Editing a minibinder against bacterial translation initiation factor IF-3

The IF-3 target sequence: MLKRPLVNNQIRAPRVRVIDETGKQVGVLELEEALRITRERNLDLVQVTEKVTPAVCKIMDYGKYLYALQKKERKVKIKRAGELKGVRLGFNISPHDLETRARQAENFLKRGDKVRMELPLRGREKALPEFAKEKINKFLEILAGLIPYKVERELKREPRGFTMIIAKE

The starting 87-residue binder: PFPGLSPGEREEAERALEALMDRAVGFVAQHFPFELNSVVLSTIQEAGYSGVGERLFALVQANVDRLRELDVDELERRMQELVAEAQ

Computed backbone of the complex, before any changes:
């Protein structure tokens, strides 16, 4: 959950360091004086810091800040949640590289991306689907130990090999 | 907050910290997104209590372009690395 700053009457610090709406430091003021100045300008006093003494506050349009914050959150979610990232497993992938690919998939899923797992099959490899499925099952087993996931599109055999789509649960 | 100092030494350290924070607040407000200010300023103030505040602030300034692009969790980790470097 995104943390909201303390605003106006929510601020409890008795003295605050104030940055005005232009970015200029006003100085350290009693809270009531900071609130008075803020009201005169028809703006909001927003606490910037949590652990700094004196607390730092900024005079700003809080509604505009919330709009910008929500726009930023929506942009990140759309960019991350809608993207489909490829993770490729070679037919003869080593156990170590299989783990590396599973961690790569974990990172994509943590960011909200979906993962398309691909295992290409070439030549005589096409005659060995059970060997390929064993690699895929091992990949999924490792991934299950790293992050909860769901299968969005079941494993499918295509002319070029196996594919599957995975999403975070 | 300043262990081991005489009253005179403590008063001088407090003035130095106040001067540091005046400069740091101005710099951070100008160069960092609002959401990152708390992490940077709290770390600089803590470093000031430990005697390495000026060095940390210099490192923050030298690294500002990379630091300002980080998310909060990454910034917190990177700031702790800079604290270690400042010591």

The site combines target strands carrying Arg17, Ile19, Val56 and Met60, a loop from Val48 to Thr53, and Tyr65 on a helix. The binder's first helix meets the strands through Asp22 and Val25, while its second runs along the loop and sets Phe34 against target Met60 and Tyr65. All structures and effects on binding described here come from a prediction model, not from laboratory measurement. Each round edits the best design so far, called the reference.

Round 1. What does asparagine in place of Ser38 do in the binder's second helix? Result: The variant is level with the reference by the score and is not kept. Like serine, asparagine rests against target Thr49 and hydrogen-bonds to the Glu50 backbone. Its added packing against Glu50 brings no evident benefit.

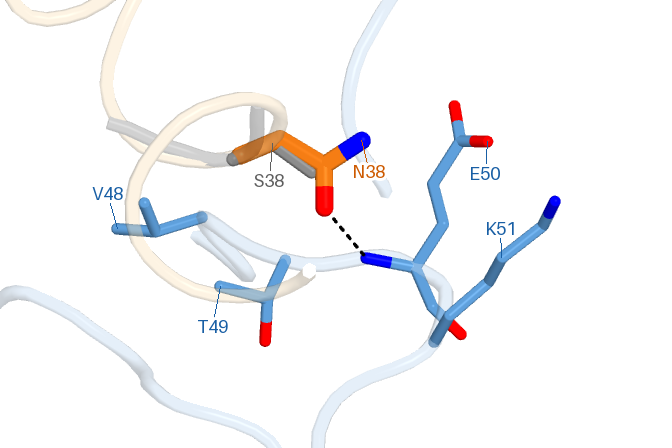
Asparagine (orange) in place of binder Ser38 (gray), with target Val48, Thr49, Glu50 and Lys51 (blue). Only one of the repeated predictions is pictured each time, with dashes for its possible hydrogen bonds; the text goes by what most predictions agree on, which may be fewer bonds.

Round 2. What about asparagine in place of Ala29 in the first helix, with aspartate in place of Ser38? Result: This pair is superior by the score and becomes the reference. Where alanine grazed target Ile19, Asn29 packs against it and hydrogen-bonds to Lys58. Asp38 bonds to the target backbone at both Glu50 and Lys51, which may offset the nearby negative charge of Glu50. Binder Ser42 gains contact with target Lys51, while binder Leu41 loosens from Thr49. Neither edit can be credited alone.

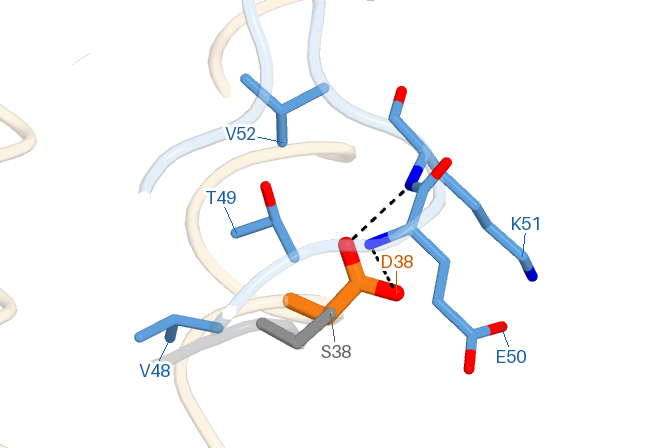
Aspartate in place of binder Ser38, with the target loop from Val48 to Val52.

Round 3. How does the second helix take tyrosine in place of Phe34 and glutamate in place of Asn37? Result: By the score little changes, so the reference stays. Tyrosine keeps target Met60 and Tyr65 but trades Pro5, Val46 and Val48 for Lys58. Glutamate exchanges packing on target Val48 for a salt bridge to Lys58. The new charge pairing may balance the lost nonpolar contact.

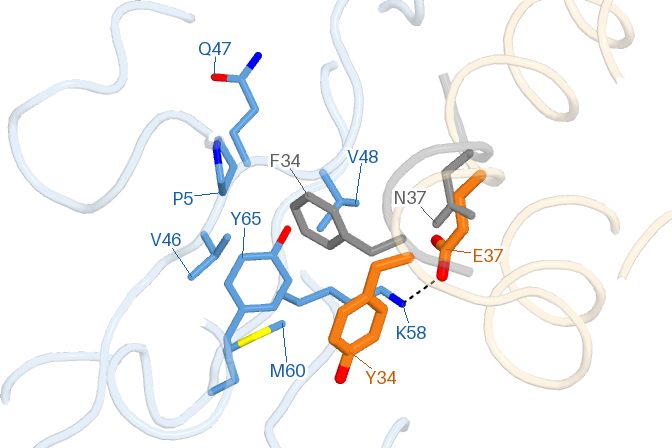
Tyrosine and glutamate in place of binder Phe34 and Asn37, with target Val48, Lys58, Met60 and Tyr65.

Round 4. What follows from tyrosine in place of Asp22 in the first helix? Result: The score is about even, and aspartate stays. Tyrosine loses the salt bridge to target Arg17, but keeps the backbone hydrogen bond to Gln25 and packs against that residue. Binder Glu18 now pairs with Arg17, possibly compensating.

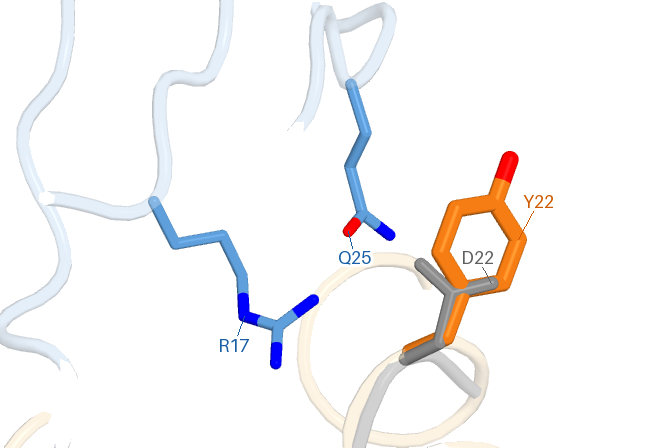
Tyrosine in place of binder Asp22, with target Arg17 and Gln25.

Round 5. How does leucine in place of Phe34 fare? Result: Superior by the score, it is carried forward. Leucine holds target Val48, Met60 and Tyr65 while giving up Pro5 and Val46, and binder Asn37 eases away from Val48. Leucine may fit this nonpolar patch more comfortably than a rigid ring, though the contacts alone do not explain the gain.

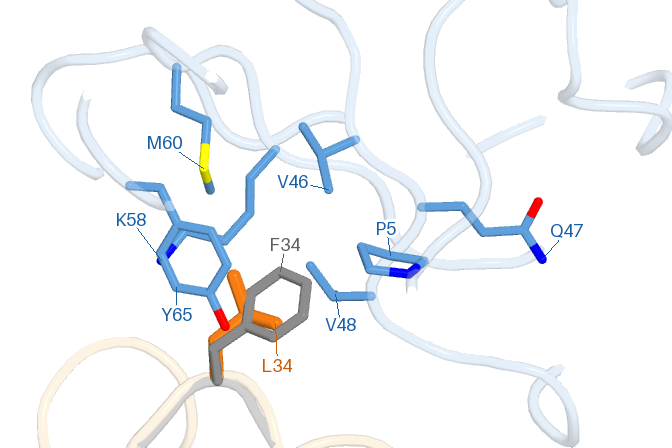
Leucine in place of binder Phe34, with target Pro5, Val46, Val48, Met60 and Tyr65.

Round 6. With Leu34 present, what does tyrosine in place of Asp22 do? Result: This time it is inferior by the score and is dropped. Again tyrosine lies against target Gln25, and the Arg17 salt bridge passes to binder Glu18. These changes match round 4, so they do not explain why the edit is costly in this background.

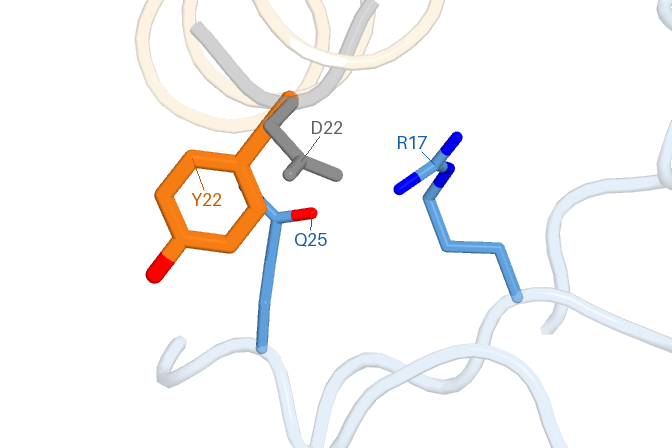
Tyrosine in place of binder Asp22, beside target Arg17 and Gln25.

Round 7. What happens with aspartate in place of Asn37? Result: The edit proves inferior by the score, and the reference stands. Asparagine only brushes target Val48 and Thr49, and aspartate brushes Val48 alone. A plausible cost is a short, charged side chain sitting by a nonpolar residue without a salt bridge.

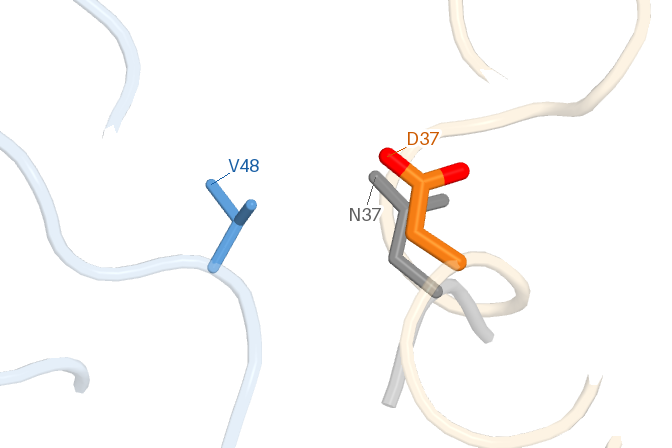
Aspartate in place of binder Asn37, with target Val48.

Round 8. How does threonine in place of Asn29 compare? Result: The two are comparable by the score, so asparagine remains. Threonine only skims target Ile19, Val56 and Lys58, losing the packing on Ile19 and the hydrogen bond to Lys58. Those interactions therefore seem dispensable.

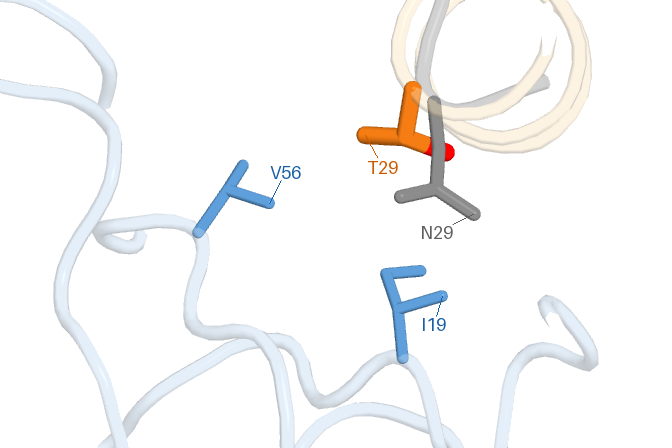
Threonine in place of binder Asn29, with target Ile19 and Val56 and the old binder laid onto the new pose.

Round 9. What does lysine in place of Glu76 do in the fourth helix? Result: It leaves the score essentially unchanged and is not adopted. Glutamate hardly reaches target Lys51, and lysine makes no lasting target contact, which probably explains why reversing the charge matters so little.

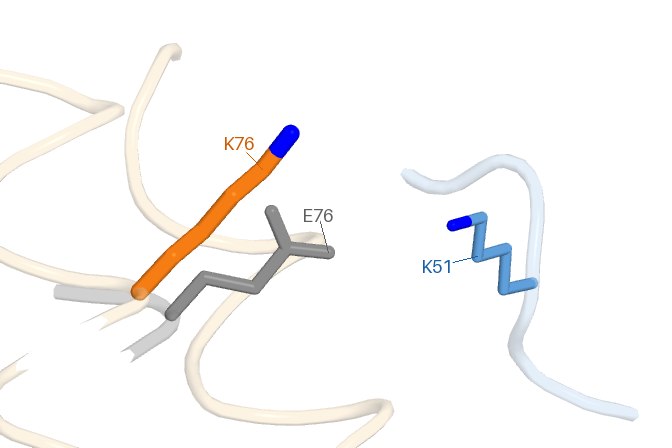
Lysine in place of binder Glu76, with target Lys51.

Round 10. What comes of phenylalanine in place of Asp38? Result: The variant is far inferior by the score and is discarded. Aspartate nestles against target Thr49, Glu50 and Lys51 and bonds to the loop backbone, whereas the variant cannot be placed reliably on the target. A bulky ring unable to make those hydrogen bonds probably does not fit here.

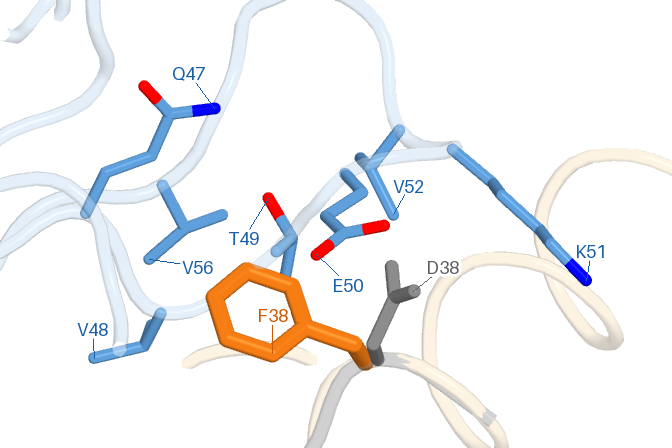
Phenylalanine in place of binder Asp38, laid onto the earlier design's pose, with target Thr49, Glu50 and Lys51.

Round 11. What about tyrosine in place of Leu34, with aspartate in place of neighbouring Glu35? Result: Together they are inferior by the score, and neither is kept. Tyrosine retains target Met60 and Tyr65 and hydrogen-bonds to Lys58, but leaves Val48. Asp35 turns a faint contact with target Lys72 into a salt bridge. Binder Asp71 also pairs with target Arg80, while binder Gln45 loses its packing on Val52. The polar gains may not repay the lost packing, but the edits cannot be judged separately.

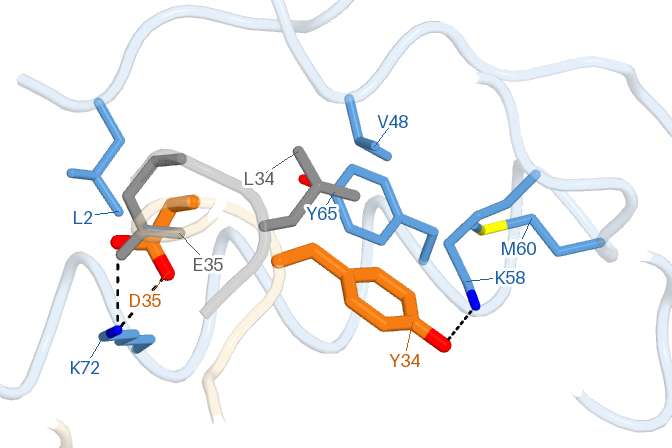
Tyrosine and aspartate in place of binder Leu34 and Glu35, with target Val48, Lys58, Met60, Tyr65 and Lys72.

Round 12. How does methionine in place of Asn37 fare? Result: By the score it is superior, making this the new reference. Methionine packs against target Val48, which asparagine only brushed, and binder Glu35 gains a hydrogen bond to target Tyr65. A flexible, nonpolar side chain seems well matched to the valine surface.

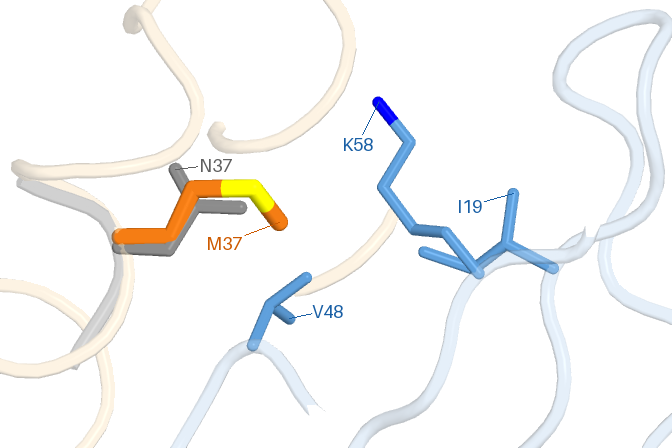
Methionine in place of binder Asn37, with target Ile19, Val48 and Lys58.

Round 13. What do asparagine in place of Glu35 and serine in place of Leu41 do in the second helix? Result: Far inferior by the score, the pair is rejected. In the reference, Glu35 lies against target Leu2 and bonds to Tyr65, while Leu41 lightly touches target Thr49, Val52 and Val56. The variant has no dependable predicted placement. Losing the glutamate's contacts or the leucine's nonpolar bulk could be responsible, as could a less stable helix.

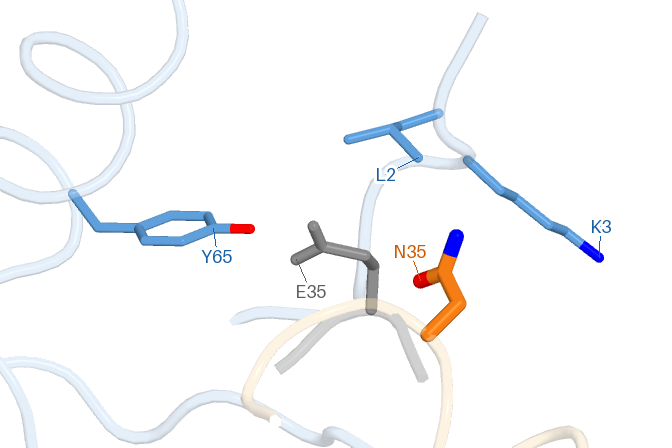
Asparagine in place of binder Glu35, laid onto the earlier design's pose, with target Leu2, Lys3 and Tyr65.

Round 14. What follows from isoleucine in place of Met21 in the first helix, with methionine in place of Leu34? Result: The variant roughly ties by the score, so the reference holds. Binder position 21 stays marginal, still grazing target Arg17 but no longer Val52. Met34 keeps leucine's partners and adds target Val46 and Lys58, while binder Glu18 pairs with Arg17. Broader contact brings no net advantage here.

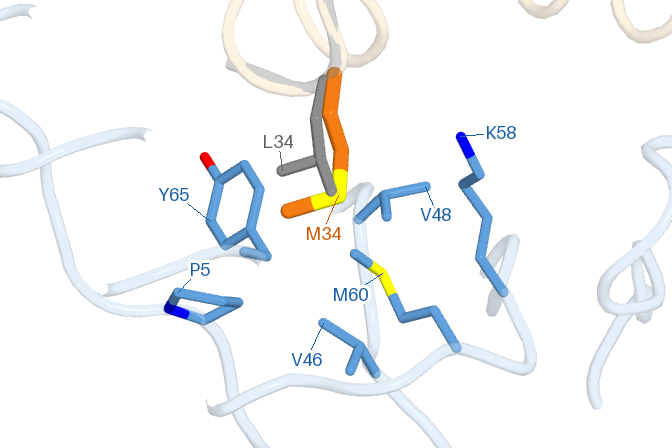
Methionine in place of binder Leu34, with target Val46, Val48, Lys58, Met60 and Tyr65.

Round 15. What does glutamate in place of Arg66 do in the third helix? Result: The design is on a par by the score, and arginine stays. Neither side chain engages the target consistently, so the position appears to lie outside the interface.

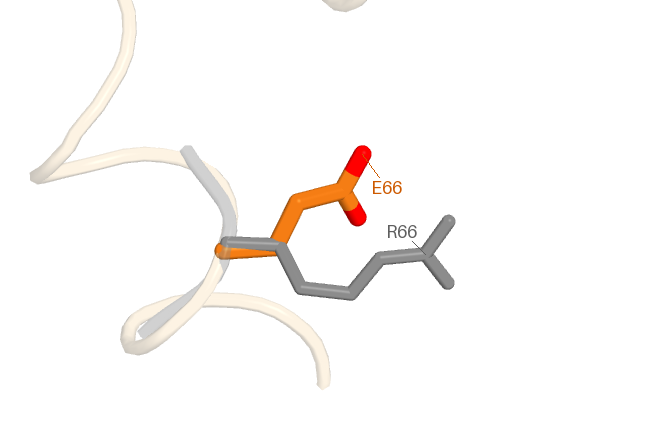
Glutamate in place of binder Arg66, with no target residue close enough to draw.

The best design is the reference from round 12: PFPGLSPGEREEAERALEALMDRAVGFVNQHFPLELMDVVLSTIQEAGYSGVGERLFALVQANVDRLRELDVDELERRMQELVAEAQ

It carries Asn29, Leu34, Met37 and Asp38, is far superior to the start by the score, and has a confidently predicted interface.

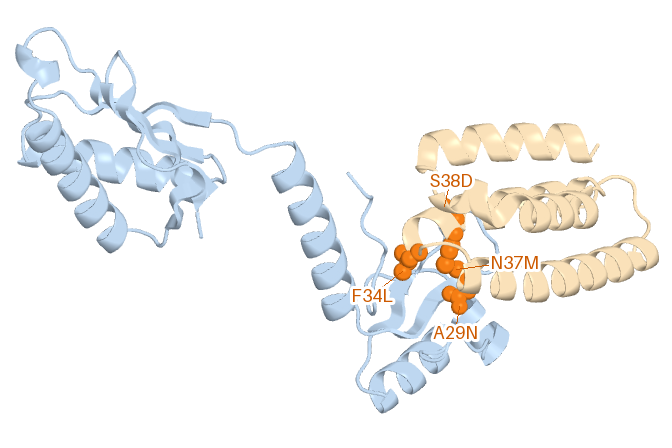
The final complex, with the target pale blue, the binder pale orange and the side chains that differ from the start as orange spheres.

What does this target want from a binder? The predictions favor a second helix with nonpolar, nonaromatic side chains at 34 and 37: leucine against target Val48, Met60 and Tyr65, and methionine against Val48. At 38 they favor a small polar residue, aspartate in the best design, that hydrogen-bonds to the target loop's backbone. Binder Ser42 and Gln45 continue along that loop.

In the first helix, the unedited Val25 covers target Ile19 and Val56, Asp22 is the safer choice opposite Arg17, and position 29 accepts asparagine or threonine. The predictions argue against a bulky ring at 38, aspartate at 37, Tyr34 combined with Asp35, and shortening Glu35 and Leu41 together to small polar residues.